Client: My target is a DUF559 domain-containing protein from Pseudomonadota, possibly just one domain of it: MNQSTERARALRRHQTAAEATLWRVLRGRGLNGYKFRRQWPIDGFVADLACVEAGLVVEVDGATHGRPAEQRRDAERSAALARCGFEVLRVTNADVLRNLDGVRETILAAIERRVTL

My starting nanobody is: EVQLVESGGGLVQAGGSLRLSCVASGIIVSLTAMAWYRQPPGNERDWVATIVGENTDYADSVKGRFTVSRDNAKNTLYLQMNSLEPEDTATYYCWDFRRRIWGQGTLVTVSS

Structure prediction before any mutation:
């Protein structure tokens, strides 16, 4: 279906813009000095953003869920990361683009729950 | 039942090298994300390095000098520390991300 293809293309454009927006505030230790990596390979997957110190992966997802096969693949990725002790935090494109401060606070809280003294 | 035991610490002169070991039981080191942290005297615990799968990452202060690795046959995590500096003086801990447990630590003292 041509409309389905156009929707998928539009979602990818928004996801790319949202990921780039979030990266701009995370790069250079911009969130309380924590180091983030972009497009970080892990266990056969590529994480959008990773704070390796915290064992935290941040994935920027669209508001619309994909097809069942895509959802199954996402679940497999999350399960694999959980088995090795990493957490996946998913944020939406809309939240990144329209509530970036809220996304930053959510990520920071997740990091601080996981960093152990 | 899960246990991490660090060893290999000691007194070393600046510029020297040490290799720390973390022997694990009750977990399989190759299947979990593992890390090294260190706690300098009178300070908070600092992240040093993480290994997950074939990927590693390091704190900026140790990059190029320290190498994290593991020996799956011995179920052991290693930290090779080269070009040691007095500011590397700390108790070093290994950490298992999945079980969220520490070992008891091994002290490294670097003298000038």
């Amino acid at each position: 279906m041509n409309q389905s293809t156009e929707r998928a293309r539009a979602l990818r454009r928004h996801q790319t813009a949202a990921e780039a927006t979030l990266w701009r505030v995370l790069r250079g230790r911009g969130l309380n000095g924590y180091k983030f990596r972009r497009q970080w390979p892990i266990d056969g997957f590529v994480a959008d953003l990773a704070c390796v110190e915290a064992g935290l992966v941040v994935e920027v997802d669209g508001a619309t869920h994909g097809r069942p096969a895509e959802q199954r693949r996402d679940a497999e990725r999350s399960a694999a990361l959980a088995r090795c002790g990493f957490e996946v935090l998913r944020v939406t494109n809309a939240d990144v683009l329209r509530n970036l401060d809220g996304v930053r606070e959510t990520i920071l809280a997740a990091i601080e729950r996981r960093v152990t003294l | 039942e899960v246990q991490l035991v660090e060893s290999g610490g000691g007194l070393v002169q600046a510029g020297g090298s040490l290799r720390l070991s973390c022997v694990a039981s009750g977990i399989i080191v190759s299947l979990t994300a593992m890390a090294w942290y260190r706690q300098p005297p009178g300070n908070e615990r600092d992240w040093v390095a993480t290994i997950v799968g074939e990927n590693t990452d390091y704190a900026d202060s140790v990059k190029g000098r320290f190498t994290v690795s593991r020996d799956n046959a011995k179920n052991t995590l290693y930290l090779q520390m080269n070009s040691l500096e007095p500011e590397d003086t700390a108790t070093y801990y290994c950490w298992d991300f999945r079980r969220r447990i520490w070992g008891q630590g091994t002290l490294v003292t670097v003298s000038s």

Where does it sit?

Consultant: The modelled site spans the target's W40, P41 and I42, helical residues around V52 and C84, the basic R29, K35 and R37, and the C-terminal tail. Numbering is sequential along each chain, with no antibody scheme. The structures and binding effects here may be plausible, but all are computed, not measured. Each candidate is compared with its parent, the best design so far.

Client: What do L31→F and A33→S do to the nanobody?

Consultant: They make a far poorer predicted binder, with no reliable pose. In the parent's CDR1, L31 only grazes target R83 and C84, while A33 forms a backbone hydrogen bond with C84 and rests against F86. Serine may suit that nonpolar contact less well, or phenylalanine may crowd the loop.

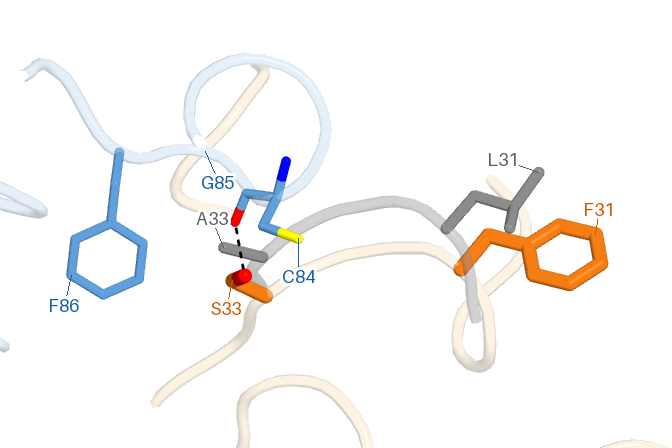
A33→S and L31→F near target C84, G85 and F86, with old side chains gray, new ones orange and target residues blue. Each close-up shows one of several predicted models, with close polar atoms joined by dashes; the text goes by what most predictions agree on, which may be fewer bonds.

Client: How about T50→L with W95→H?

Consultant: This candidate underperforms badly in silico, and its placement is uncertain. The parent's T50, in CDR2, lies against target V52, where leucine may be too long. W95 in CDR3 has no consistent target contact, so any harm from histidine could be indirect.

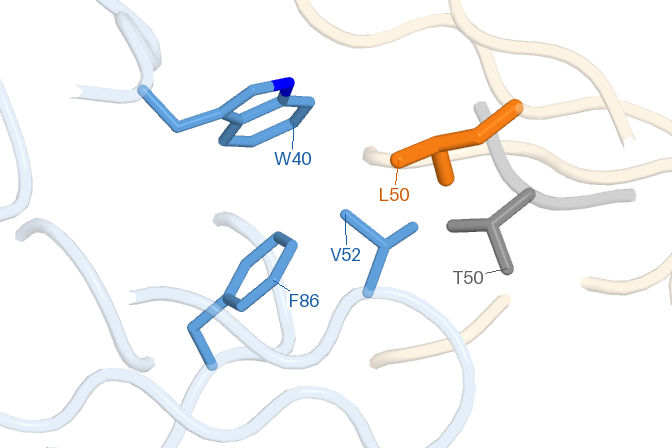
T50→L beside target W40, V52 and F86.

Client: And D57→N with R98→P?

Consultant: These are predicted to be very harmful, leaving no dependable pose. Asparagine removes the charge behind binder D57's salt bridges to target K35 and R37. Binder R98 merely brushes the target's R83 to G85 stretch, but proline could distort CDR3. Either mutation might be responsible.

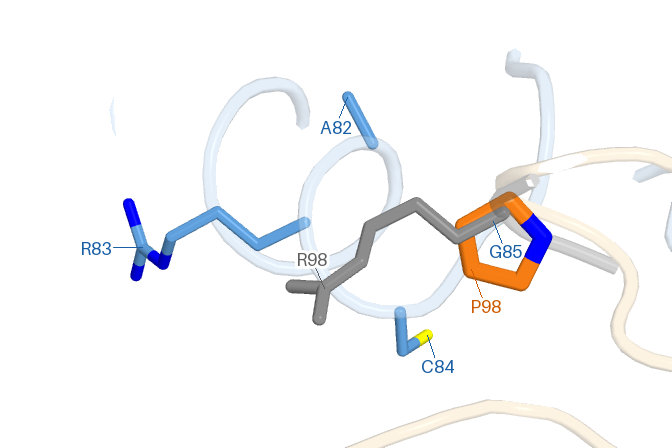
R98→P near target A82, R83, C84 and G85, with the candidate laid onto the parent's pose.

Client: What about T50→M and N55→I?

Consultant: They are expected to reduce affinity sharply, and no convincing complex emerges. Methionine lengthens the side chain facing target V52. Binder N55 sits against target W40 and P41 and hydrogen-bonds to the P41 backbone, which an isoleucine side chain cannot do. Crowding and a lost polar contact are both possible causes.

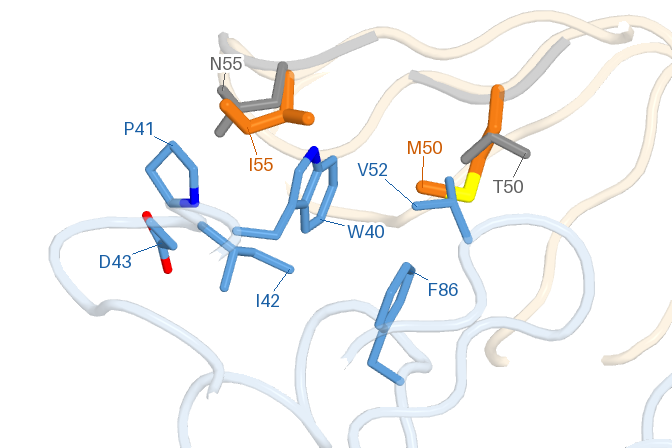
N55→I and T50→M near target W40, P41, I42, V52 and F86, with the candidate laid onto the parent's pose.

Client: How do T32→I and F97→S fare?

Consultant: The result is a much poorer predicted binder, without a trustworthy pose. Binder T32 hydrogen-bonds to the backbone of target C84, and F97 lies over target G55 and G85. Glycines leave backbone exposed for a flat ring to cover. Serine gives up that cover and isoleucine gives up the hydroxyl, so the blame can't be divided.

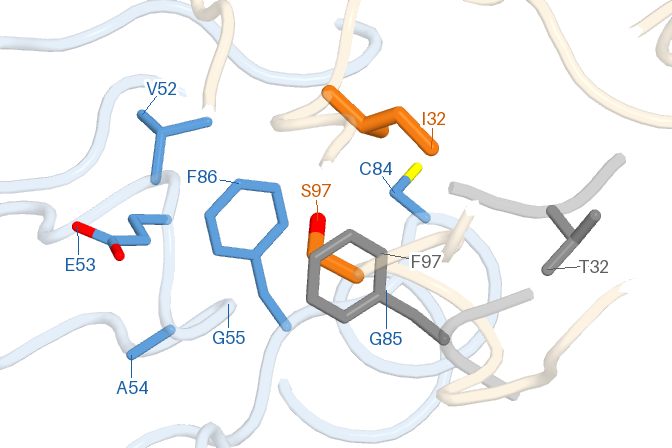
F97→S and T32→I near target E53, G55, C84, G85 and F86.

Client: What happens with V52→W and D57→Q?

Consultant: The pair underperforms by a wide margin in silico, with no settled pose. The binder's V52 nestles among target W40, I42, C84 and F86, a hydrophobic patch that tryptophan may overfill. Glutamine also removes the charge that pairs with target K35 and R37.

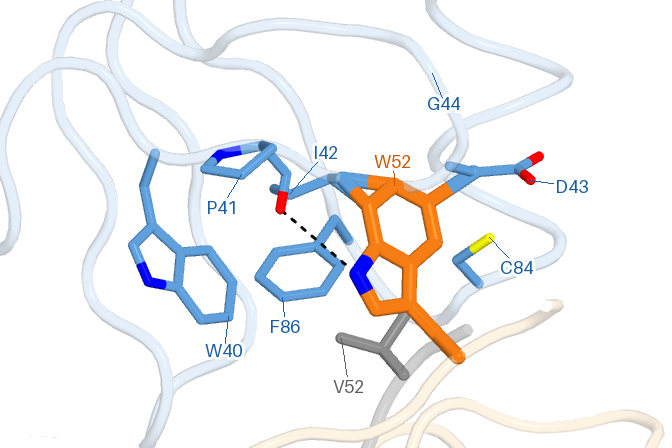
V52→W among target W40, I42, C84 and F86.

Client: And N55→S alone?

Consultant: It is a better predicted binder and becomes the parent. Serine keeps the contact with target W40 and the hydrogen bond to the P41 backbone, while shedding asparagine's packing against P41. The shorter side chain may make that bond with less crowding.

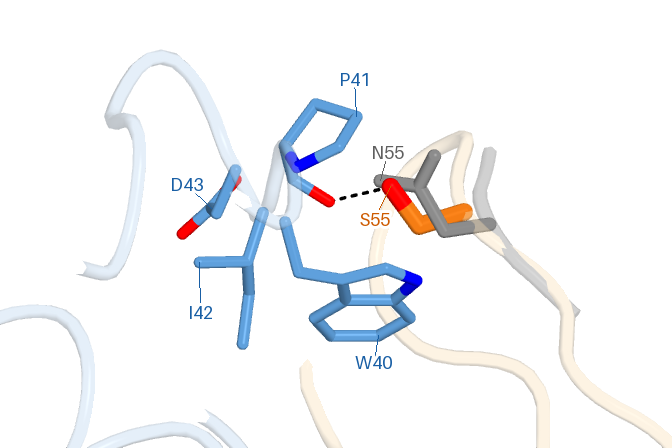
N55→S beside target W40, P41, I42 and D43.

Client: What about L31→E with F97→W?

Consultant: Together they are expected to enhance affinity, and both carry forward. Binder E31 only skims target R83 and C84, as leucine does. The parent's F97 touches target E53, G55 and G85; tryptophan keeps both glycines and exchanges E53 for A54, R114 and L117. Framework W47 also gains contact with target V52. The broader ring is an appealing explanation, though it isn't tested alone.

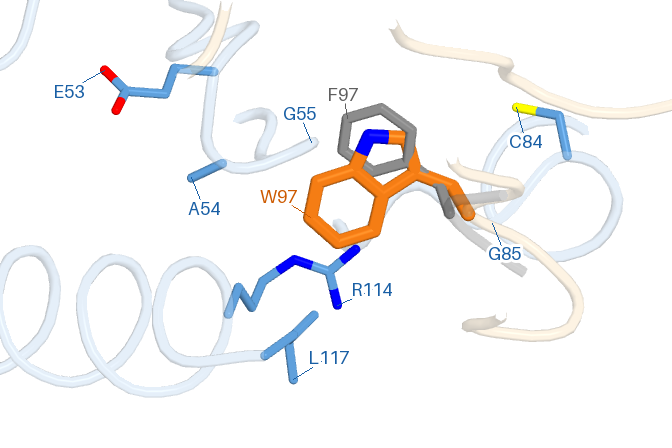
F97→W near target A54, G55, G85, R114 and L117.

Client: How about T32→V with A33→V?

Consultant: That combination is predicted to be harmful, so the parent stays. Binder V32 loses threonine's hydrogen bond to target C84. V33 keeps its backbone bond and F86 contact, and now presses on C84 and G85 too. The lost bond may matter, or a branched side chain may fit awkwardly so near the target's backbone.

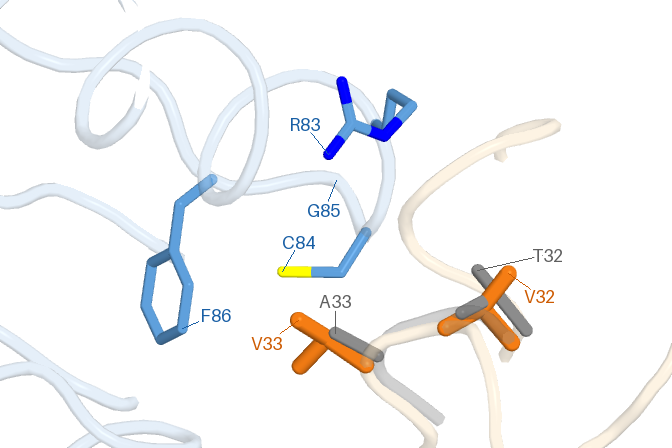
A33→V and T32→V beside target R83, C84, G85 and F86.

Client: What does D57→E do?

Consultant: It is predicted to be harmless, but no improvement, so D57 stays. Glutamate keeps the salt bridge to target R37 and the contact with target V52, and adds packing against R37. The K35 bridge disappears, as does binder W47's contact with target V52. These changes may roughly cancel.

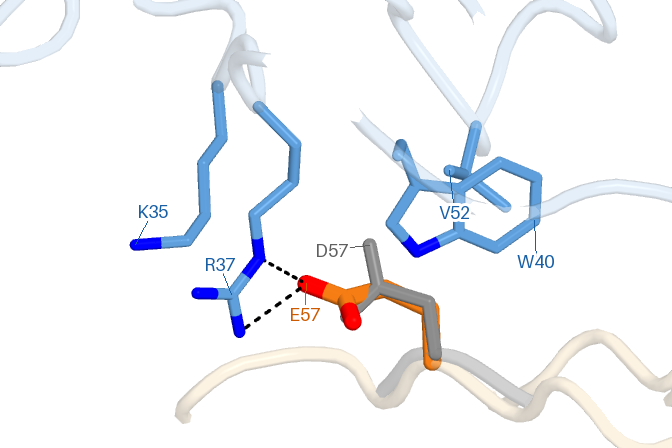
D57→E near target K35, R37, W40 and V52.

Client: And S55→T?

Consultant: This one underperforms in silico. Threonine still touches target W40 and bonds to the P41 backbone, and binder Y58 even gains a backbone hydrogen bond to target R37. The contacts don't explain the decline; perhaps the extra methyl group is unwelcome in a tight space.

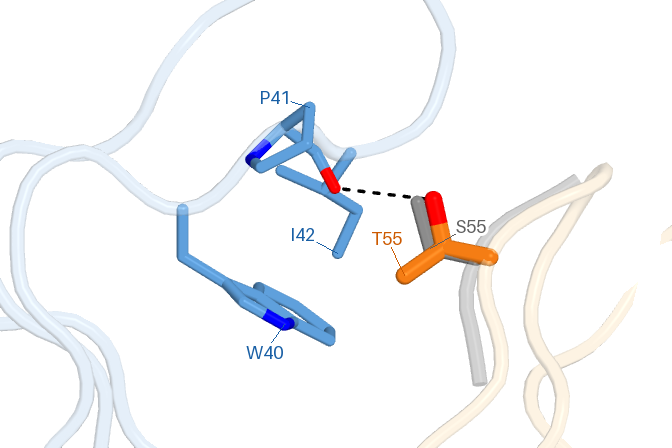
S55→T beside target W40, P41 and I42.

Client: What about S55→L with Y58→I?

Consultant: They are expected to reduce affinity greatly, and the pose becomes unreliable. Leucine adds bulk beside target W40 and has no hydroxyl to offer P41. Binder Y58 has only marginal contact with target K35 and R37, but it may support CDR2, so its replacement could share the blame.

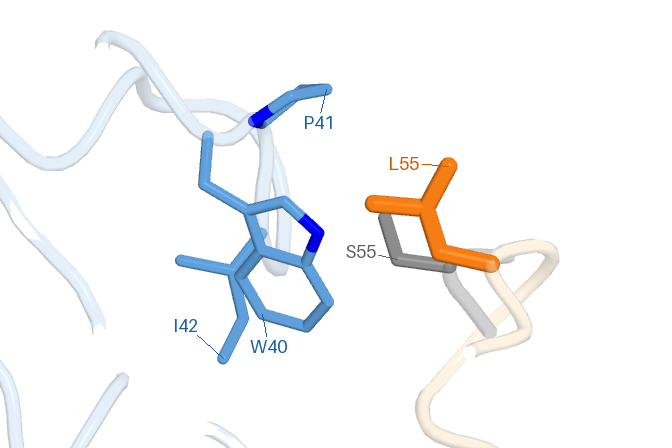
S55→L beside target W40, P41 and I42.

Client: How does E31→T fare?

Consultant: Predicted affinity is about unchanged, and the parent keeps E31. Both side chains sit at the fringe of target R83 and C84. The charge therefore looks dispensable, which points toward W97 as the source of the earlier gain without proving it.

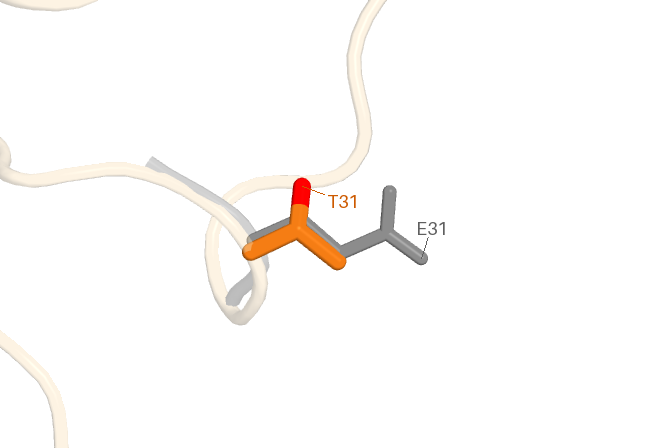
E31→T, with no target residue close enough to be drawn.

Client: And T32→V with R99→N?

Consultant: This candidate outperforms in silico and becomes the parent. Binder V32 gives up the hydrogen bond to target C84 and scarcely touches it, while neither residue at binder position 99 makes lasting target contact. So the contacts don't account for the gain. Removing a positive charge might help near this arginine-rich surface. The bond from T32 appears expendable, shifting suspicion to A33→V in the earlier pair.

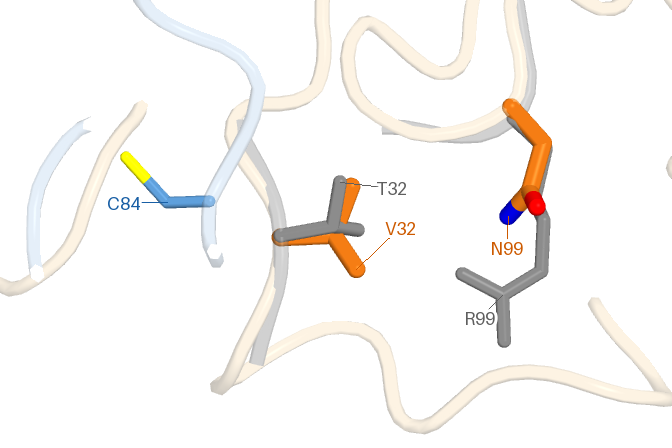
T32→V and R99→N, with target C84 drawn.

Client: What happens with W95→M?

Consultant: It gives a poorer predicted binder. In this parent, W95 rests against target L117, the last residue of the tail. Methionine loses that contact, and framework Y37 loses its own contact with L117. The large ring probably helps form a hydrophobic seat for the tail.

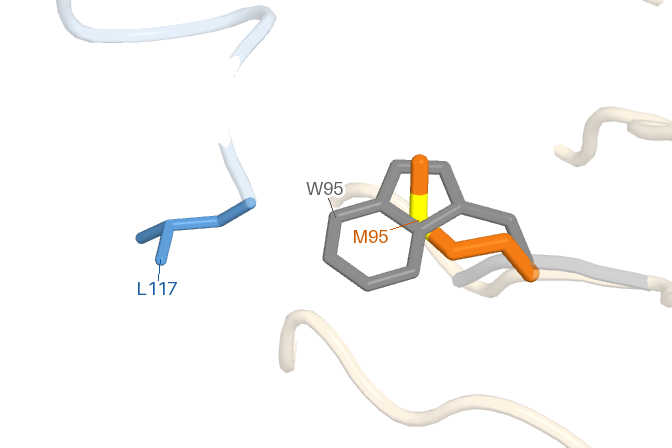
W95→M near target L117.

Client: How about S55→N with R98→K?

Consultant: These are predicted to be strongly harmful. Binder N55 keeps the W40 contact and P41 hydrogen bond, and packs against P41 again. The parent's R98 lies along target R83 and hydrogen-bonds to its backbone, whereas lysine only brushes the area. Asparagine already compares unfavorably with serine, and losing arginine's grip probably adds to the cost, despite the preserved charge.

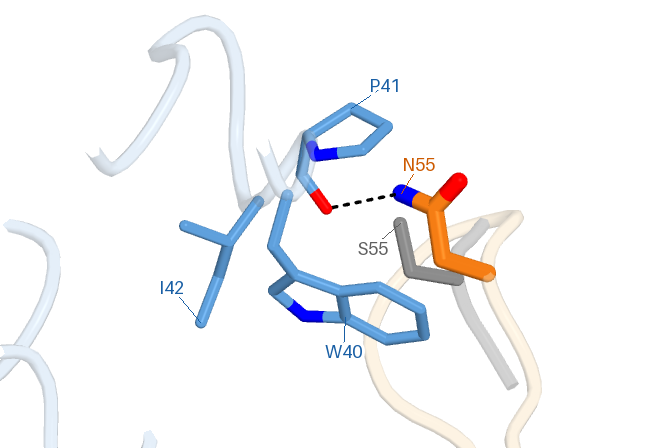
S55→N beside target W40, P41 and I42.

Client: Which design is best overall?

Consultant: The one carrying L31→E, T32→V, N55→S, F97→W and R99→N. It is a far better predicted binder than the start, with a confidently modelled interface: EVQLVESGGGLVQAGGSLRLSCVASGIIVSEVAMAWYRQPPGNERDWVATIVGESTDYADSVKGRFTVSRDNAKNTLYLQMNSLEPEDTATYYCWDWRNRIWGQGTLVTVSS

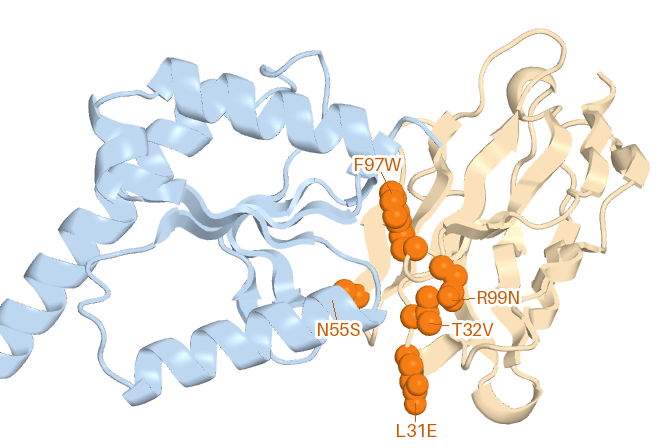
The final complex, with the target pale blue, the binder pale orange and side chains that differ from the start as orange spheres.

Client: So what does this target want from a binder?

Consultant: The predictions favor compact side chains at the center: binder A33 against target C84 and F86, T50 against target V52 and F86, and the binder's V52 in the patch around W40 and I42. At binder position 55, serine is the best residue tried for bonding to the P41 backbone.

Around that center, they favor large aromatics, with binder W97 over target G55 and G85, and W95 joining framework Y37 and W102 against target L117. Framework W47 covers target V52 and E53. Acids meet the basic patch: binder position 57 takes aspartate or glutamate, and D60 pairs with target R29 and K35, though it is never varied. Binder R98 holds the backbone of target R83, while position 31 accepts either glutamate or threonine.

The clearest things to avoid are asparagine or threonine at 55 and methionine at 95. Evidence from paired mutations also argues, less firmly, against enlarging 33, 50 or 52, placing a bulky hydrophobe at 55, neutralizing 57, shrinking 97 or replacing R98.